A nanobody against a Pectinatus UPF0102 protein

Our target is EDC37_107119, a UPF0102 protein from Pectinatus. The site consists of a helix, the loop and strand that follow it, and a few residues from nearby loops.

The target sequence is: MKKRNIGRLGENIAADYLRDCGYQILAMNYTAKCGEIDIIAKHEDLIVFVEVKTRKNSLYGTAAQAVDYRKQKKIIRTAYLYITLQQYDVSYRFDVIEIYYNFFGQYKLNHIEGAFEV

Our binder starts as this nanobody: QVQLQESGGGLVQPGGSLRLSCAASGFFTDNSLLSWVRQAPGEGREWVSTIIVLFDSTYYADSVEGRFTIARDNVKNTLYLLMDSLKSDDTAVYYCARRITIGGRVSPAYWGQGTQVTVSS

Modelled complex:
Amino acid sequence: MKKRNIGRLGENIAADYLRDCGYQILAMNYTAKCGEIDIIAKHEDLIVFVEVKTRKNSLYGTAAQAVDYRKQKKIIRTAYLYITLQQYDVSYRFDVIEIYYNFFGQYKLNHIEGAFEV
Amino acid sequence: QVQLQESGGGLVQPGGSLRLSCAASGFFTDNSLLSWVRQAPGEGREWVSTIIVLFDSTYYADSVEGRFTIARDNVKNTLYLLMDSLKSDDTAVYYCARRITIGGRVSPAYWGQGTQVTVSS
């Protein structure tokens, strides 16, 4: 499986997981001039901006890698611009979902709520 | 609550320029999202431009990029929209809006009353 296809598969897995947890997917691969966000989802009144990280052949349960500072700033800017375009009150959170593939294409998922803050 | 008052609208010919002002009753704090939004008759509100104060960064709708400039004056607590190369499609009531970010929330937009811009030959 090509690396790009694994990343897209991971995003689809994350979206399905979020739907199963009661989230509504608002956007996939949201792109603006200032950056992009892998998934924008809603749970009740909370808008969640999700970064999806795919790890191949890594052991499940290793400590989550922090999103680096430059990536965090791009995500925050993009999220604020997205919010500016909405007409309603917004509570928001930045999450990370990690997808760990094993050699056989099976996966485990780690959902890190509030992975970083402004 | 910070009060917002727009001014500077008027009638202008195509190709003309205007400067809109939005005077605030208090400081534009670092956690402010400052925007211009417009509404043409019979249409919904259309986003025009935003400053994200925390990052000192500006953003524009595709329809106005290269023609409009958003700016602020922290001494006067005023937000500006400098409009050049105006077209008939720019005719609308222009509103300034402020939202603030606090503890994982973005507030509702607080709006000014609007100022009319009319572009006609």

All structures and binding effects here come from computation, and none has been measured. Numbering runs sequentially along each chain, without an antibody scheme.

At the start, the binder's Leu33, Trp47 and CDR2 cover the target helix from Lys73 to Leu85, while CDR3 reaches along the loop and strand to target Tyr92. Each step mutates the baseline, meaning the best design so far.

We begin with Y59F/V106A, which is predicted to strengthen binding and becomes the baseline. In CDR2, Phe59 keeps the tyrosine's contacts with target Cys34 and Leu81 and adds Arg77. In CDR3, Ala106 gives up packing against target Ile83 and Tyr92 but retains a backbone hydrogen bond to Val90. These contacts do not clearly explain the gain.

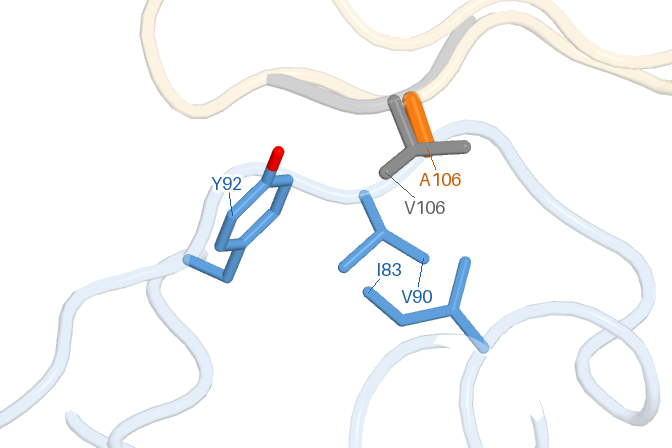
V106A, with the old side chain in gray, the new one in orange, and target Ile83, Val90 and Tyr92 in blue. These views use one predicted model apiece and draw its polar contacts as dashes; the discussion ignores those that don't recur across predictions.

Next, P108S/A109L in CDR3 is predicted to strengthen binding, and we carry it forward. Ser108, like the proline, only grazes target Asp89, and Leu109 now brushes target Gln87 and Asp89. Binder Arg99 gains packing against target Ile83, so removing the rigid proline may let the loop settle differently.

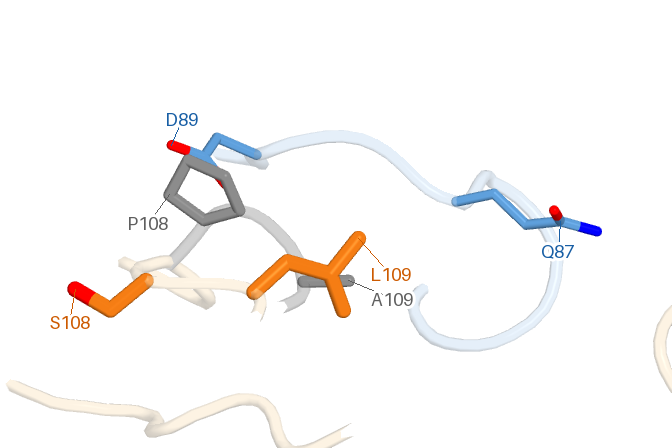
P108S/A109L near target Gln87 and Asp89, with the old binder overlaid on the new pose.

With S35G/L54Y/S57Q/G104S, predicted binding weakens sharply. Binder Gln57 gains a hydrogen bond to target Arg77, while binder positions 35 and 54 lose their faint contacts. Ser104 in CDR3 keeps the backbone bond to target Tyr92. The contacts offer no clear cause, and the baseline stands.

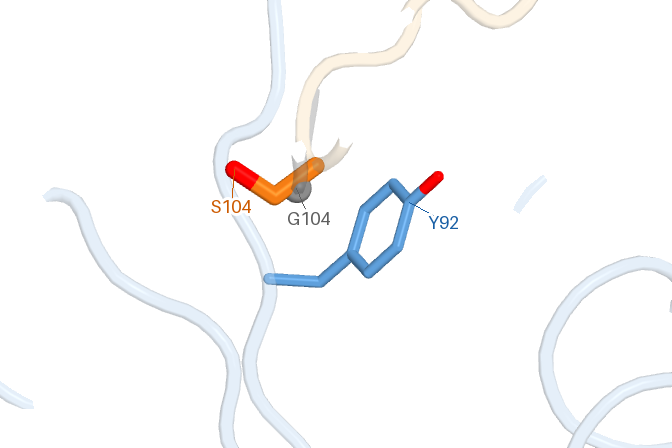
G104S beside target Tyr92.

T101V/A106R/S108H/L109S is predicted to strengthen binding, giving us a new baseline. In CDR3, Arg106 trades the backbone bond to target Val90 for a salt bridge to Asp45 and a hydrogen bond to the backbone of Asp89. Binder Ser109 now hydrogen-bonds to that same Asp89, and binder Arg99 forms a salt bridge with it. The binder's Val101 and His108 keep their predecessors' contacts. Meeting two acidic side chains with positive charges and hydrogen-bond donors probably helps, although we cannot credit any one mutation.

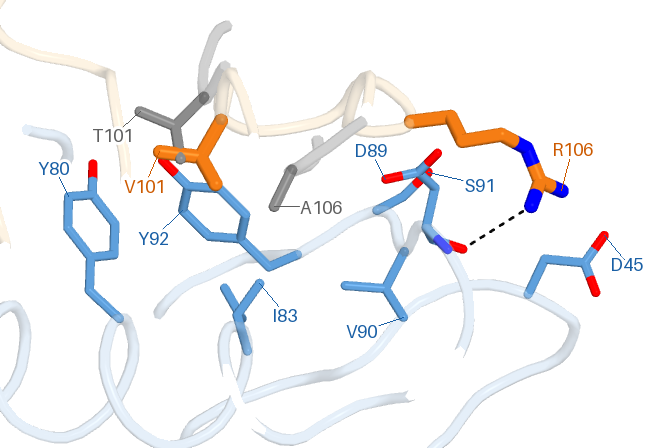
A106R/T101V among target residues including Asp45, Tyr80 and Asp89, with the old binder overlaid on the new pose.

The step R99S/R106H is predicted to weaken binding. Binder Ser99 loses the arginine's bonds to the backbone of target Ile83 and Gln86. Binder His106 finds packing against target Ile83 and Val90, but apparently too little to offset this and the loss of both arginines' salt bridges.

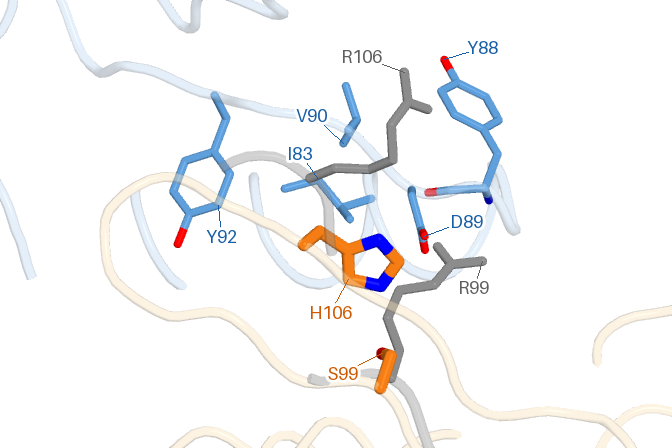
R99S/R106H near target Ile83, Tyr88, Asp89 and Val90, with the old binder overlaid on the new pose.

For R106H/S109Y, the prediction is much weaker binding. Binder His106 bonds to target Ser91, and the bridge to Asp45 is gone. Binder Tyr109 lies against target Gln87 and Tyr88 but holds Asp89 only through its own backbone. The binder's Arg99 and Ser107 also lose bonds to that aspartate, suggesting that added packing is a poor substitute for this polar network.

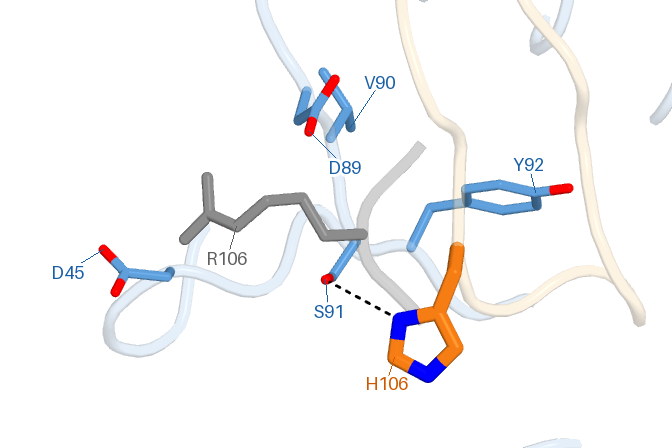
R106H with target Asp45, Asp89 and Ser91.

F59W/S107Y is predicted to weaken binding greatly. Binder Trp59 keeps its neighbors and adds target Lys33. In CDR3, Ser107 makes hydrogen bonds to target Asp89 and the Val90 backbone, whereas Tyr107 offers only packing. The backbone bond from binder Gly104 to target Tyr92 also disappears, so the bulky ring may displace the loop.

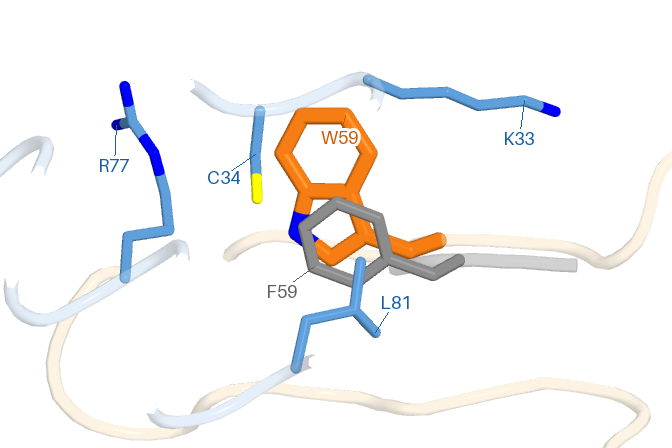
F59W among target Lys33, Cys34, Arg77 and Leu81.

Now take R105Y/S109A, which weakens predicted binding. Binder position 105 only skims the target with either side chain. Alanine at 109, however, has no hydroxyl, and both this position and binder Ser107 lose their hydrogen bonds to target Asp89. That seems the likelier cost.

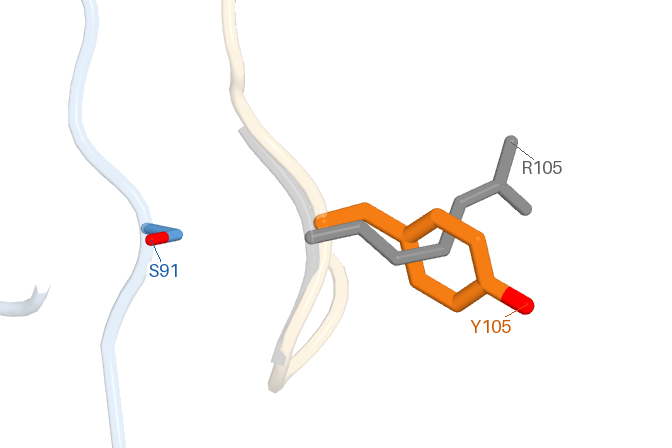
R105Y beside target Ser91.

S107R/S109H is predicted to weaken binding substantially. Binder Arg107 lies along target Asp89 to Ser91 but loses the serine's hydrogen bond to Asp89 and its backbone pairing with Val90. Binder His109 keeps only part of the bonding to target Asp89, and binder Arg106 loses target Asp45. Extra positive charge seems no replacement for a close fit.

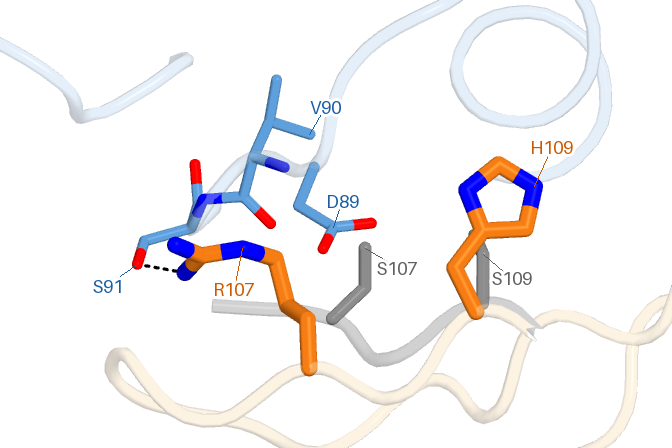
S107R/S109H alongside target Asp89, Val90 and Ser91.

In CDR2, I52L/F59Y leaves predicted binding about the same, so we keep the baseline. Binder Leu52 holds target Arg77 and Tyr80 but loses Leu81, while binder Tyr59 matches the phenylalanine's contacts. This patch appears to tolerate conservative swaps.

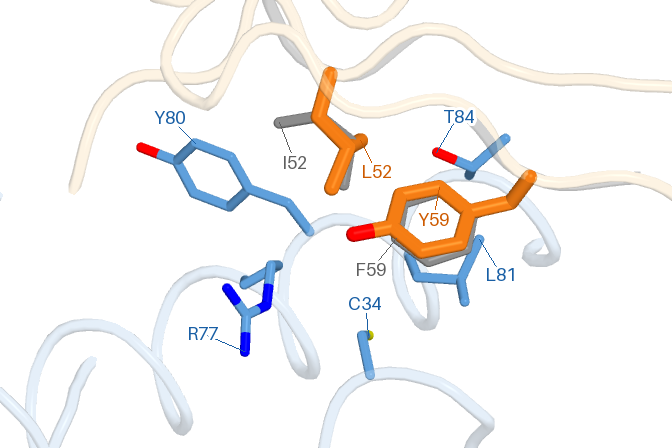
I52L/F59Y with target Cys34, Arg77, Tyr80 and Leu81.

With S57Y/G104N, binding is predicted to weaken. Tyr57 in CDR2 reaches target Cys34, and binder Asn104 preserves the backbone bond to target Tyr92. But the binder's Leu33, Ile52 and Phe59 each lose a helix contact, perhaps because the larger side chains shift the nanobody.

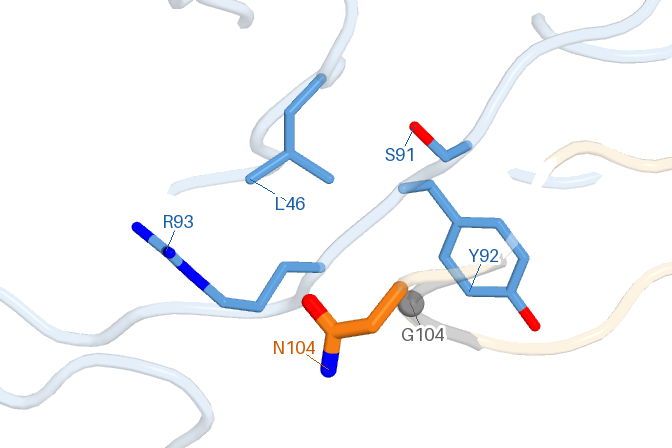
G104N near target Ser91, Tyr92 and Arg93.

I102G/H108V makes essentially no difference to predicted binding and is not kept. Before and after, these CDR3 positions only brush target Tyr92 and Asp89, respectively, which suggests that their side chains contribute little.

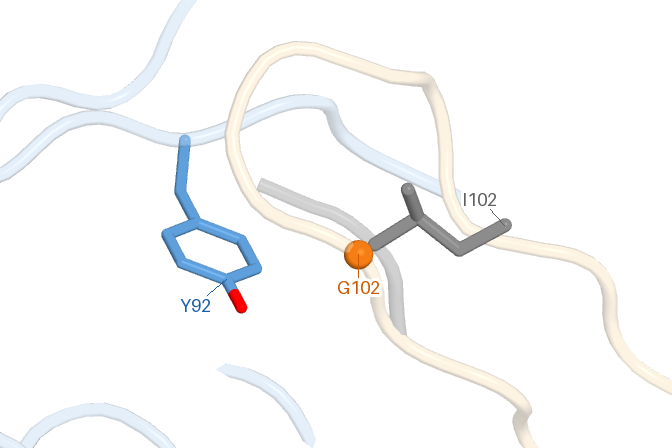
I102G beside target Tyr92.

R99L/G104N is predicted to weaken binding. Binder Asn104 adds packing against target Arg93, but the nonpolar leucine cannot make the arginine's bonds to target Ile83, Gln86 and Asp89. Binder Arg106 loses its salt bridge too. Those losses are a plausible cause, though G104N was also part of an earlier weakened design.

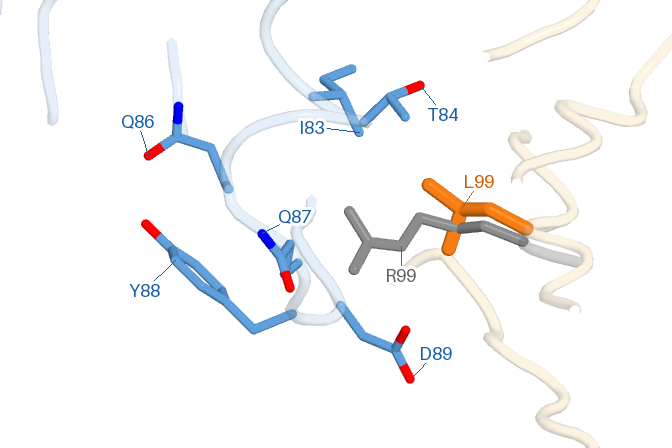
R99L with target Ile83, Gln86 and Asp89.

After G103S/H108K, predicted binding is about unchanged, and the baseline stays. Binder Ser103 retains the backbone hydrogen bond to target Tyr92 and adds packing there. Binder Lys108 forms no salt bridge with target Asp89, so merely being near an acid seems insufficient.

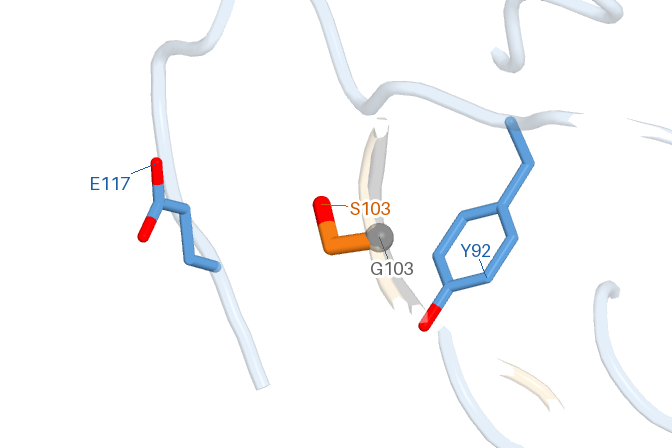
G103S near target Tyr92 and Glu117.

L33I/I102T/S107D/S109A is predicted to weaken binding markedly. Ile33 in CDR1 exchanges target Ile83 for Thr84, and binder Thr102 remains peripheral. The binder's Asp107 and Ala109 both lose the serines' hydrogen bonds to target Asp89, and the new negative charge may also repel it.

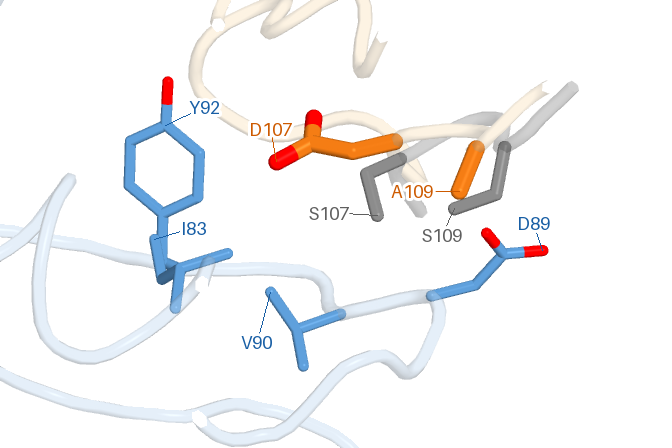
S107D/S109A with target Ile83, Asp89, Val90 and Tyr92.

G104H/R106A brings a large predicted weakening. Binder His104 reaches target Glu117, while binder Ala106 regains the backbone bond to target Val90 but surrenders the contacts with Asp45 and Asp89. Alanine served in earlier baselines, so the remodeled loop may now depend on arginine, or the histidine may carry its own cost.

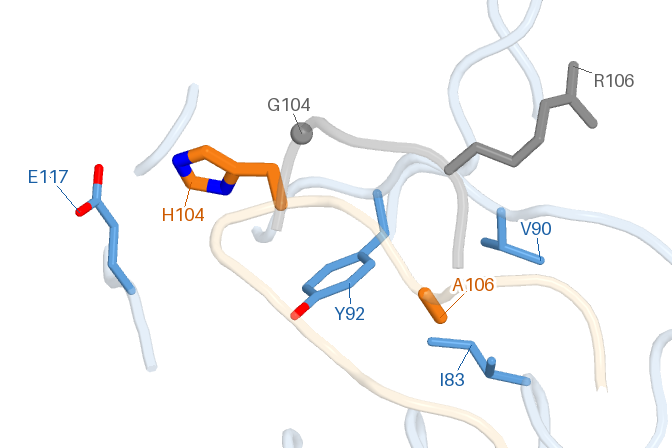
G104H/R106A near target Val90, Tyr92 and Glu117, with the old binder overlaid on the new pose.

F55W/F59D/I102W/S109R is predicted to weaken binding severely. No reliable pose emerges, so we cannot read the new contacts. In the baseline, binder Phe55 rests on target Lys73, Ile76 and Arg77, and binder Phe59 on a patch including target Leu81. Enlarging one ring and replacing the other with a charge could disrupt that packing.

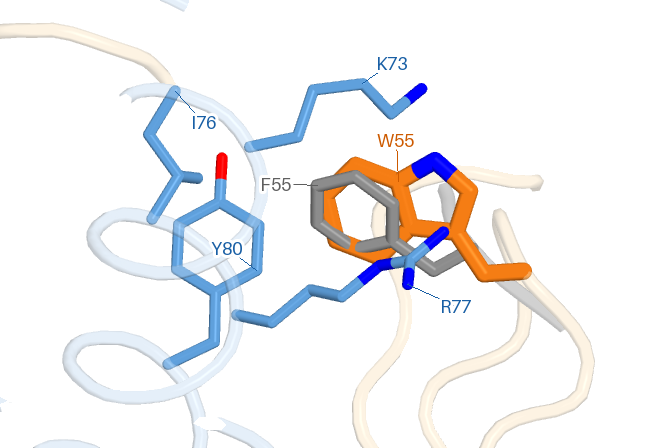
F55W with target Lys73, Ile76, Arg77 and Tyr80.

With L33S/R99T, binding is predicted to be far weaker. Binder Ser33 bonds to target Thr84 but abandons the leucine's hydrophobic contacts with Tyr80 and Ile83. Binder Thr99 makes none of the arginine's bonds. Both replacements are probably too short to do the original jobs.

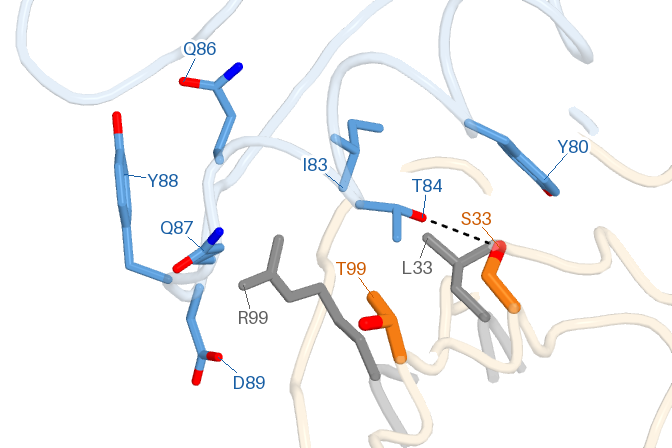
L33S/R99T among target Tyr80, Ile83, Thr84, Gln86 and Asp89.

The best design is therefore the baseline from the fourth step, carrying Y59F/T101V/V106R/P108H/A109S relative to the start. It is predicted to bind far more strongly than the starting nanobody, and its interface is modeled with confidence.

Its sequence is: QVQLQESGGGLVQPGGSLRLSCAASGFFTDNSLLSWVRQAPGEGREWVSTIIVLFDSTFYADSVEGRFTIARDNVKNTLYLLMDSLKSDDTAVYYCARRIVIGGRRSHSYWGQGTQVTVSS

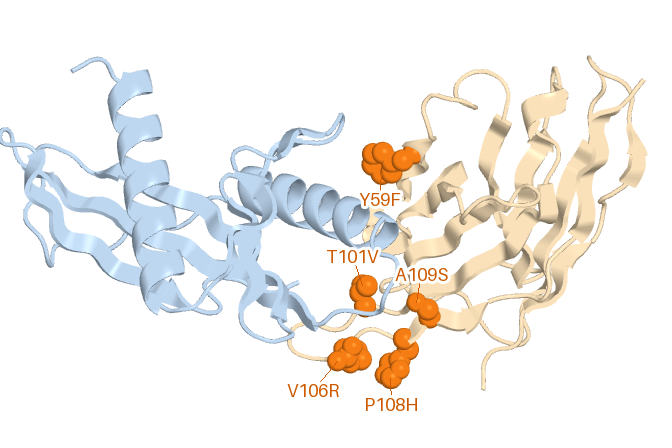
The final complex, with the target in pale blue, the binder in pale orange, and side chains that differ from the start as orange spheres.

So what does this target want? Over its helix, the predictions favor a largely hydrophobic binder surface: aliphatic side chains at 33, 52 and 101, and aromatic ones at 47, 55 and 59. The binder's Thr50 against target Thr84, and its Glu65 paired with target Lys33, complete this face, though neither is varied.

Around target Asp45 and Asp89, the predictions favor long, positive arginines at binder positions 99 and 106 and small, hydrogen-bonding serines at 107 and 109. Binder positions 103 and 104 hold target Tyr92 through their backbones, and glycine is the safest choice at 104, while 102 and 108 appear tolerant.

Because the mutations always come in groups, these preferences remain inferences. Taken together, the predictions argue against removing either arginine, putting bulk or charge at 107, giving up the serine at 109, or placing small polar or acidic residues on the surface that covers the helix.